# Reading a nanobody interface on RamR

The target is the LuxR-type helix-turn-helix domain of RamR, a response regulator from Streptomyces coelicolor. The binder is a 124-residue nanobody.

Target sequence: LKGAEMPLTTRELGVLTLASQGAPIAEIAARLHLSRGTVRNYMATAVRKVGARNRVDAIRIVQSAG

Starting nanobody: QVQLVESGGGLVQPGGSLRLSCAASGFTLSDYMTGWFRQDPGKEREFVAALFAKRRITAYADSVKGRFTISRDNAKNTLYLQMNNPKPEDTAVYYCARARNKLGLGLDGDFSYWGQGTQVTVSS

This is the structural model for those sequences.
């Protein structure tokens, strides 16, 4: 596939999970013991891997899969 | 009622292969995020792999990426973990799990339904 369905890593899934619960970047960073920059990078990668245009689209795609 | 029943565990040699199965009842697998976790005695359960509901999006722990493959058979309502090239550090009890509801994504306690587990032992 053209990268839209590449597997997520544990960190990418973790960042996406917390974002889906409404956590802002700073809270995600604190909870995962990462810098905000690192969280943004994982988020951007997760968004790309699920084939989404942005974070909101990614959450919609993975939560409304039924 | 929701049930998850794992099978297929056992002894495997390093470099071999083993396929775990998780028969689900009481719900349709493709409606929920599902996955595999593993646990050594006295430790927290460790994420192994997850499969999102309908999009076939997957996630893997770094330690198993490229060696393990998660999949499901919707006709049999069964989730699988194909374990290729297992290593001694993969020895654990493996659990099949389902998210609490259709919105759950799994890593922060969203998995609420668990099987009884199946032991995998990779000889050293």
């Amino acid at each position: 596939l053209k990268g839209a369905e590449m597997p997520l890593t544990t960190r990418e899934l973790g960042v996406l999970t917390l974002a889906s619960q409404g956590a802002p970047i700073a809270e995600i960073a604190a909870r995962l013991h990462l810098s905000r920059g690192t969280v943004r990078n994982y988020m951007a990668t997760a968004v790309r891997k699920v084939g989404a245009r942005n974070r909101v689209d990614a959450i919609r795609i993975v939560q409304s899969a039924g | 009622q929701v049930q998850l029943v794992e099978s297929g565990g056992g002894l495997v040699q390093p470099g071999g292969s083993l396929r775990l199965s998780c028969a689900a009842s009481g719900f349709t697998l493709s409606d929920y995020m599902t996955g595999w976790f593993r646990q050594d005695p006295g430790k927290e359960r460790e994420f192994v792999a997850a499969l999102f509901a309908k999009r076939r999006i997957t996630a893997y722990a770094d330690s198993v990426k490229g060696r393990f493959t998660i999949s499901r058979d919707n006709a049999k309502n069964t989730l699988y973990l194909q374990m290729n090239n297992p290593k001694p550090e993969d020895t654990a009890v493996y659990y099949c799990a389902r998210a609490r509801n259709k919105l759950g994504l799994g890593l922060d306690g969203d998995f609420s339904y668990w099987g009884q587990g199946t032991q995998v032992t990779v000889s050293s």

The site combines a loop around target Pro7 and Leu8, a helix running through Thr10 to Leu18, Val50 on another helix, and the tail from Ile61 onward. Residues are numbered sequentially along each chain, without an antibody numbering scheme. All structures and binding effects here are computed rather than measured, and may be mistaken. Each mutant is made from, and compared with, the current lead, initially the starting nanobody.

## CDR2, CDR3 and the target's tail

Problem: Is A53Y/R55L/K102L predicted to strengthen binding?

Solution: No, predicted binding gets much weaker. In the lead, CDR2 Arg55 rests against target Ile61, while Ala53 and CDR3 Lys102 only graze target Ala65 and Gln63, respectively. The mutant cannot be placed reliably, leaving the effects of added bulk and lost charge unresolved.

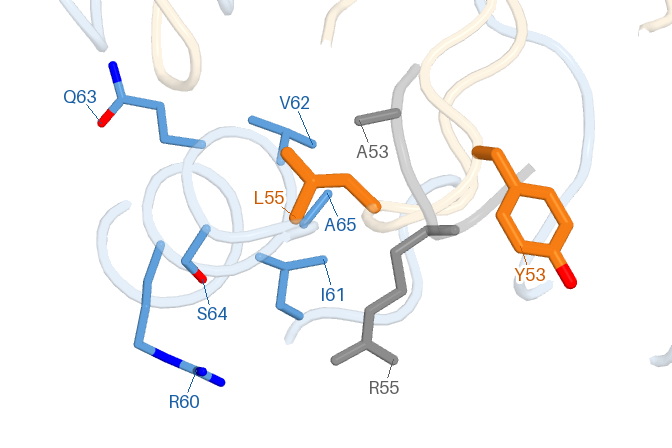
R55L and A53Y, overlaid on the lead's pose near target Ile61 and Ala65, with old side chains gray, new ones orange and target residues blue. Only one of the repeated predictions is pictured each time, with dashes for its possible hydrogen bonds; the description keeps to bonds found in a majority of the models.

Problem: Where does R55N/A59G/L103I land relative to the current lead?

Solution: Far below it, by prediction. Besides shortening Arg55, it removes the CDR2 Ala59 methyl that meets target Leu8 and Leu13, and reshapes CDR3 Leu103, which lies against target Gln63 and hydrogen-bonds to it through the backbone. No dependable pose emerges, and any of these changes could be responsible.

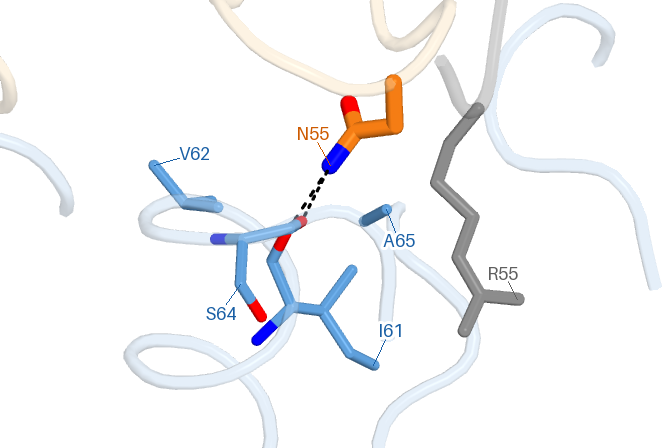
R55N beside target Ile61, Val62, Ser64 and Ala65.

Problem: Does F52L/K102P/G106A weaken predicted binding?

Solution: No, it strengthens it, and this mutant becomes the current lead. In CDR2, Phe52 reaches target Leu8, Leu13 and Val62, whereas the smaller Leu52 keeps only Val62. In CDR3, Pro102 gives up a faint contact with target Gln63, and Ala106 brushes target Thr17.

Elsewhere, binder Arg55 gains a hydrogen bond to the target's Ile61 backbone, and binder Arg56 a salt bridge to target Glu5. Binder Leu103 moves from target Gln63 to Ala65, and binder Leu107 leaves target Leu13. Proline and alanine may stiffen CDR3 usefully, but no mutation is tested alone.

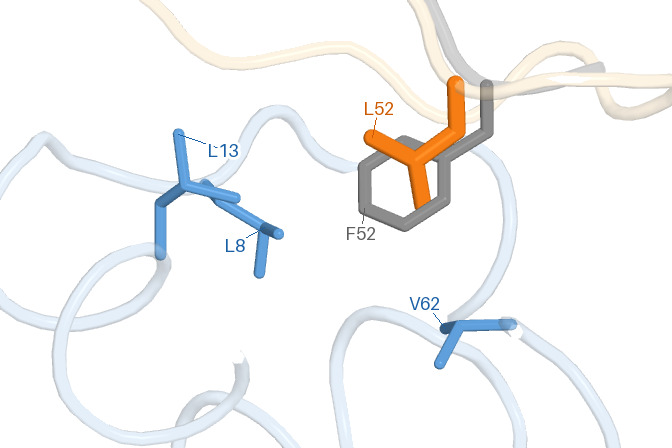
F52L with target Leu8, Leu13 and Val62.

Problem: Is R55L/L103M/L107G expected to be harmful or helpful?

Solution: Very harmful, apparently. The lead's Arg55 hydrogen-bonds to target Ser64 and the Ile61 backbone, which a leucine side chain cannot do. Leu103 sits on target Ala65, and Leu107 covers target Gly14, Thr17 and Leu18 with a side chain that glycine lacks. The mutant finds no convincing pose, perhaps from losing polar and nonpolar contacts together.

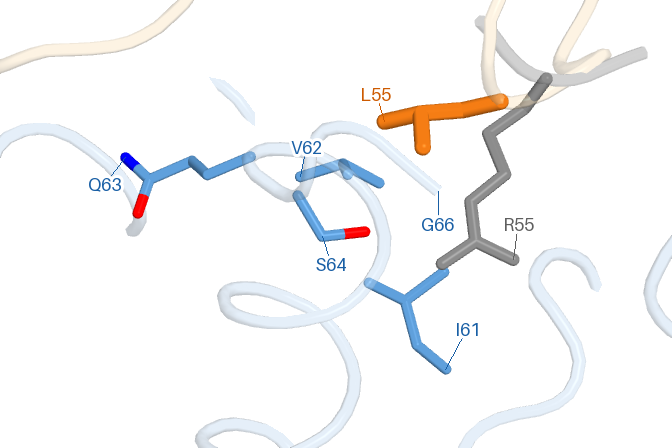
R55L overlaid on the lead's pose near target Ile61 and Ser64.

## CDR1 and the nonpolar patches

Problem: If I introduce S30R, does predicted binding go down?

Solution: No, it holds steady, and the lead is retained. Neither serine nor arginine at this CDR1 position makes lasting contact with the target, so the added charge presumably has no partner.

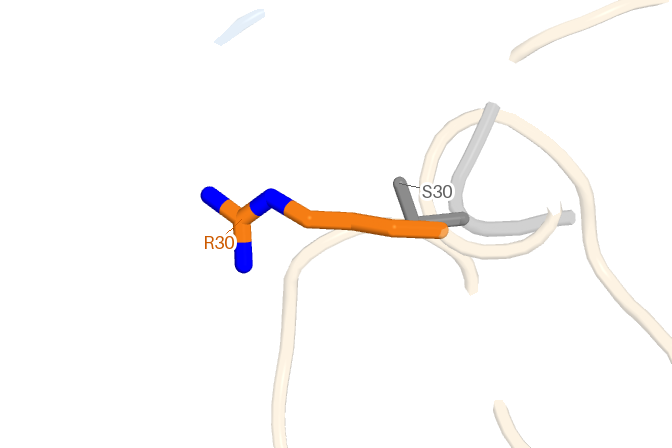
S30R, with no target residue close enough to draw.

Problem: Is predicted binding preserved in L52Y/R55L/L105F?

Solution: No, it is sharply reduced. The lead's Leu52 and CDR3 Leu105 both touch target Val62, and Leu105 also meets target Leu16 and Thr17. Aromatic rings might crowd this shared surface, but Arg55 loses its hydrogen-bonding group too, and there is no trustworthy pose to distinguish the causes.

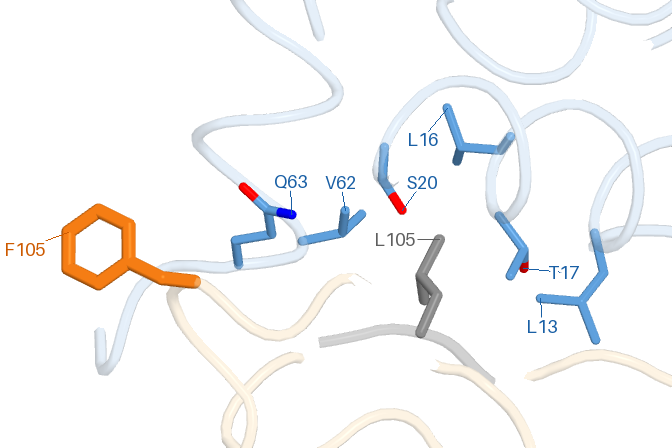
L105F overlaid on the lead's pose near target Leu16, Thr17 and Val62.

Problem: Does I57L strengthen binding in the model?

Solution: No, modelled binding gets weaker. Leucine at this CDR2 position touches target Leu8 and Val50 just as isoleucine does, but the neighbouring salt bridge from binder Arg56 to target Glu5 disappears. Moving the side chain's branch point may subtly shift the loop, suggesting that shape matters as well as hydrophobicity.

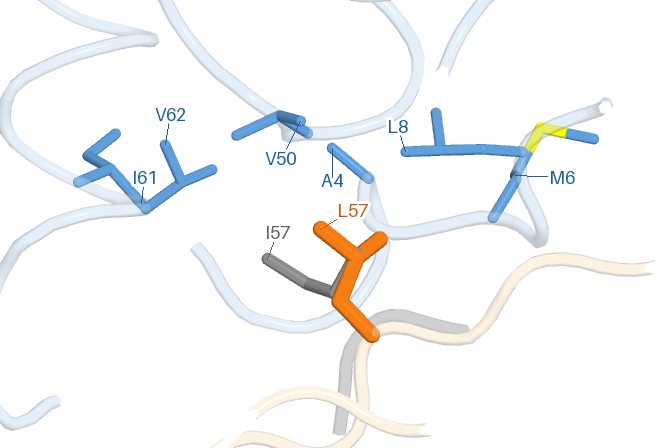
I57L beside target Leu8 and Val50.

Problem: Where does I57A land relative to the current lead?

Solution: It is predicted to fall far below, with no reliable pose. Alanine is probably too short to fill the space that Ile57 occupies against target Leu8 and Val50. Because this mutation comes alone, it directly implicates that side chain.

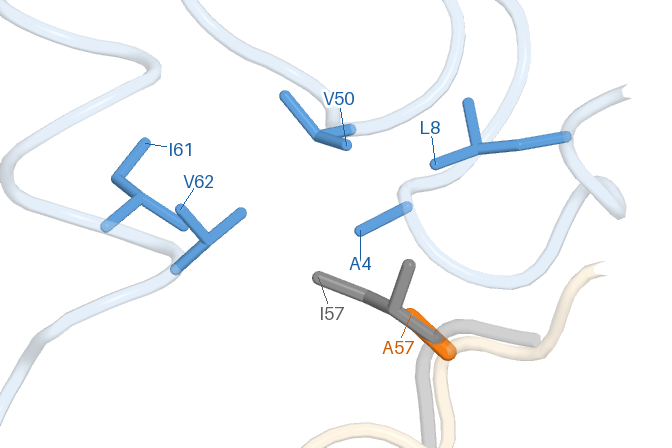
I57A near target Leu8 and Val50.

Problem: Is R56Y/L105T/L107K expected to weaken binding?

Solution: Yes, severely. Tyrosine cannot replace Arg56's charge pairing with target Glu5. Meanwhile, the two leucines covering the target helix from Gly14 to Leu18 become polar or charged, which probably suits that surface poorly. The pose is uncertain, so the loss cannot be apportioned.

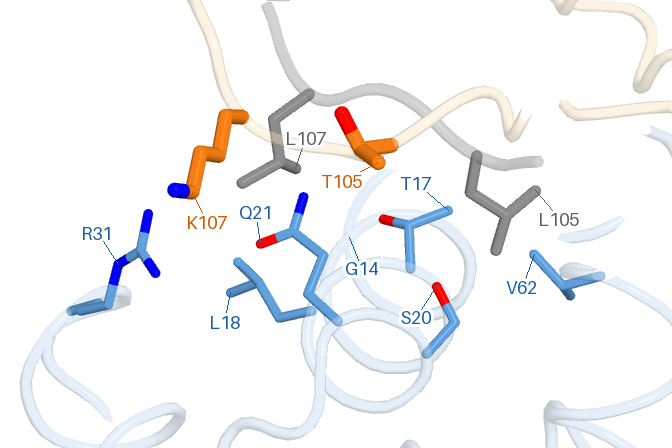
L105T and L107K near target Gly14, Thr17, Leu18 and Val62.

## The strand pairing and its surroundings

Problem: Is L52A/R55K/A59I harmful or helpful to predicted binding?

Solution: Strongly harmful, apparently, and the mutant does not settle into a credible pose. Alanine shortens Leu52's reach toward target Val62, and lysine keeps Arg55's charge but changes its hydrogen-bonding geometry. Isoleucine adds bulk where Ala59 already meets target Leu8 and Leu13. Each is a plausible cost.

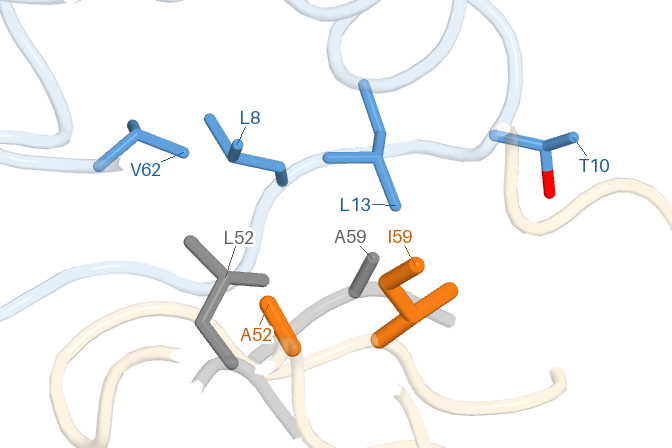
A59I and L52A with target Leu8, Leu13 and Val62.

Problem: If I introduce T58N/L103H/D110N, does computed binding go down?

Solution: Yes, it drops. CDR2 Asn58 keeps threonine's backbone hydrogen bond with target Leu8, and CDR3 Asn110, like aspartate, only skims target Gln21. His103 adds target Gln63 to the existing Ala65 contact. However, binder Arg55 loses its bond to the target's Ile61 backbone and binder Arg56 its bridge to target Glu5, which may outweigh that addition.

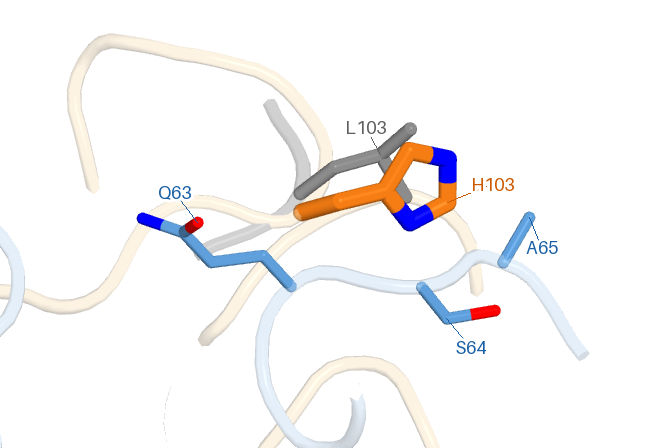
L103H beside target Gln63, Ser64 and Ala65.

Problem: Is modelled binding preserved in M33I/R56N/A59L?

Solution: No, it is greatly reduced, and the nanobody docks differently. CDR1 Ile33 keeps methionine's contact with target Leu13 and adds Thr17. Asn56 loses the bridge to target Glu5 and merely grazes target Asn54 and Asp57. Leu59 leaves target Leu13 and lies against Met6, Pro7, Leu8 and Val50. Its bulk may displace the binder, so extra contacts need not mean a better fit.

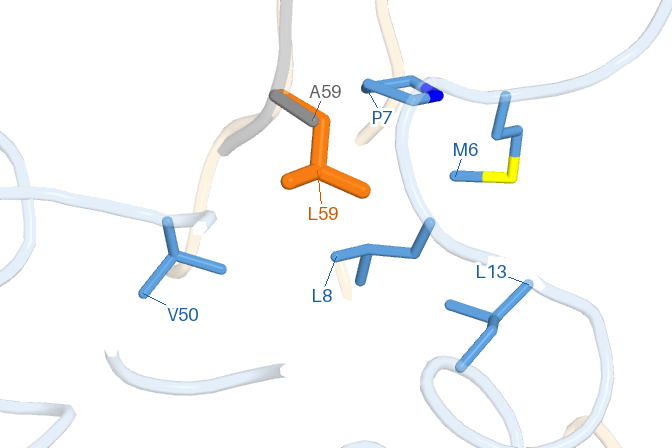
A59L with target Met6, Pro7, Leu8, Leu13 and Val50, the old binder overlaid on the mutant's pose.

## CDR3 and the CDR2 edge

Problem: Is I57W/G104A/L107Y predicted to strengthen binding?

Solution: No, it comes out far weaker, without a dependable pose. Tryptophan may overfill Ile57's place against target Leu8 and Val50. Alanine also restricts the backbone at CDR3 Gly104, which skims target Val62 and Gln63, while tyrosine enlarges Leu107 against the target helix. Their separate effects are unknown.

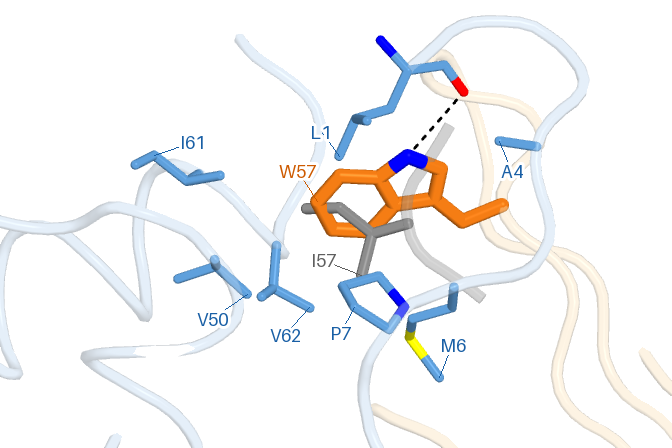
I57W near target Met6, Pro7, Val50 and Ile61.

Problem: Where does N101G land relative to the current lead?

Solution: Above it in predicted binding, so it becomes the current lead. Neither residue at this CDR3 position holds a contact with the target, yet the loop rearranges. Binder Leu103 trades target Ala65 for Thr17 and Val62, and the Gly104 backbone gains a hydrogen bond to target Thr17. Binder Leu105 leaves target Leu16, and Arg55 loses its bond to the target's Ile61 backbone. Glycine probably permits a backbone shape that seats the loop better.

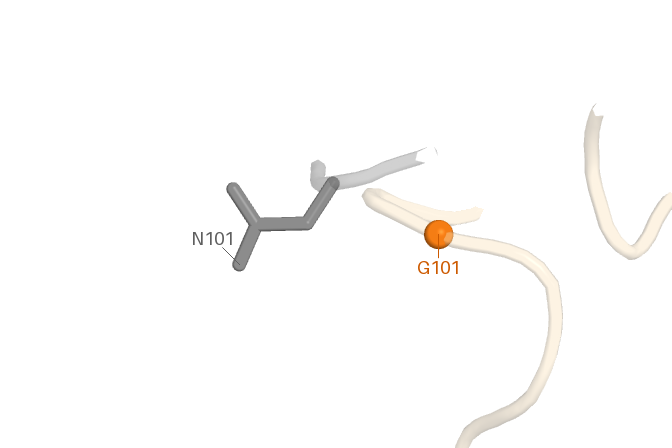
N101G, with no target residue near enough to show.

Problem: Does T58S weaken predicted binding?

Solution: No, it looks unaffected, and the lead stands. The hydrogen bond with target Leu8 uses backbone atoms, so it survives the loss of threonine's methyl. Binder Arg55 comes near the similarly charged target Arg60, at no evident net cost.

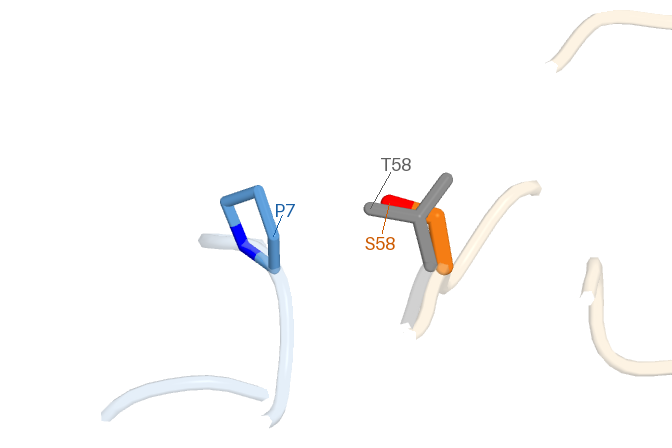
T58S next to target Pro7.

Problem: Is K54I/I57E/L105S expected to be harmful or helpful?

Solution: Very harmful, apparently, with no credible pose. The lead's CDR2 Lys54 lies along target Ala65 and Gly66 and hydrogen-bonds to the Ala65 backbone, a bond isoleucine's side chain cannot make. Glu57 would put charge against nonpolar target Leu8 and Val50. Serine would uncover much of target Gly14, Thr17 and Leu18, where Leu105 now sits. All three may contribute.

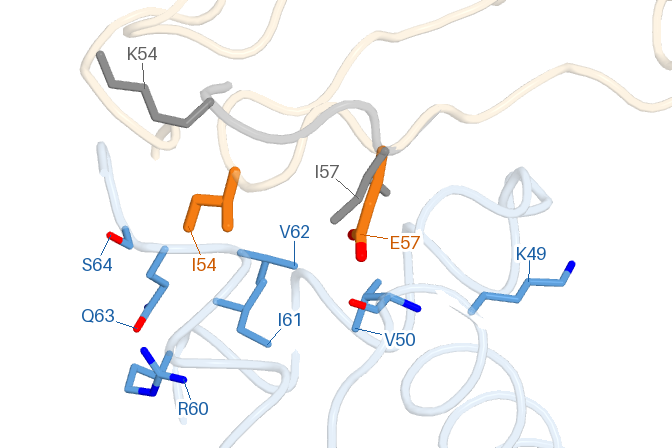
I57E and K54I overlaid on the lead's pose near target Val50, Ile61 and Ser64.

Problem: If I introduce D31N/T58S/R100K, does predicted binding go down?

Solution: No, it stays about level, and the lead is unchanged. CDR1 position 31 and CDR3 position 100 have no stable target contact before or after, and Ser58 again keeps the backbone bond with target Leu8.

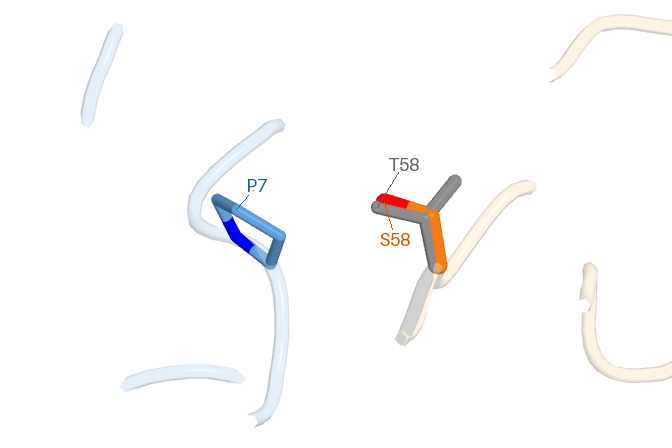
T58S beside target Pro7.

## The whole interface

The best design carries F52L/N101G/K102P/G106A. It is predicted to bind far better than the start, with moderate confidence in the modelled interface.

Final nanobody: QVQLVESGGGLVQPGGSLRLSCAASGFTLSDYMTGWFRQDPGKEREFVAALLAKRRITAYADSVKGRFTISRDNAKNTLYLQMNNPKPEDTAVYYCARARGPLGLALDGDFSYWGQGTQVTVSS

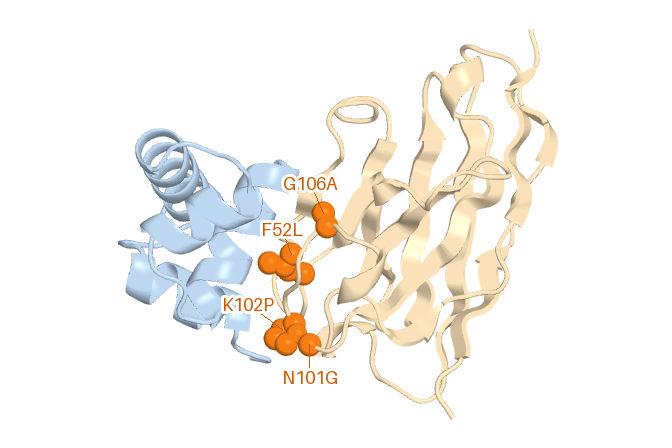
The final complex, with the target pale blue, the binder pale orange and side chains that differ from the start as orange spheres.

The predictions favor a closely fitted CDR2. Binder positions 58 and 60 pair through their backbones with target Leu8, and either threonine or serine serves at 58. Ile57 against target Leu8 and Val50 has the clearest support, since even leucine falls short. Small Ala59 by target Leu8 and Leu13, Leu52 on target Val62, Arg56 opposite target Glu5, and Lys54 and Arg55 along the target's tail are also favored, although these are changed only in combinations.

In CDR3, the predictions favor glycine at 101, with Pro102 against target Gln63 and Ala106 against target Thr10. Leu103 and Leu105 supply nonpolar cover for target Val62 and the helix around Thr17, to which the Gly104 backbone bonds.

The models argue against resizing Ile57 and, less directly, against enlarging Ala59, removing CDR2's positive charges or making Leu105 polar. The substitutions tried at binder positions 30, 31 and 100, away from the interface, bring no predicted gain.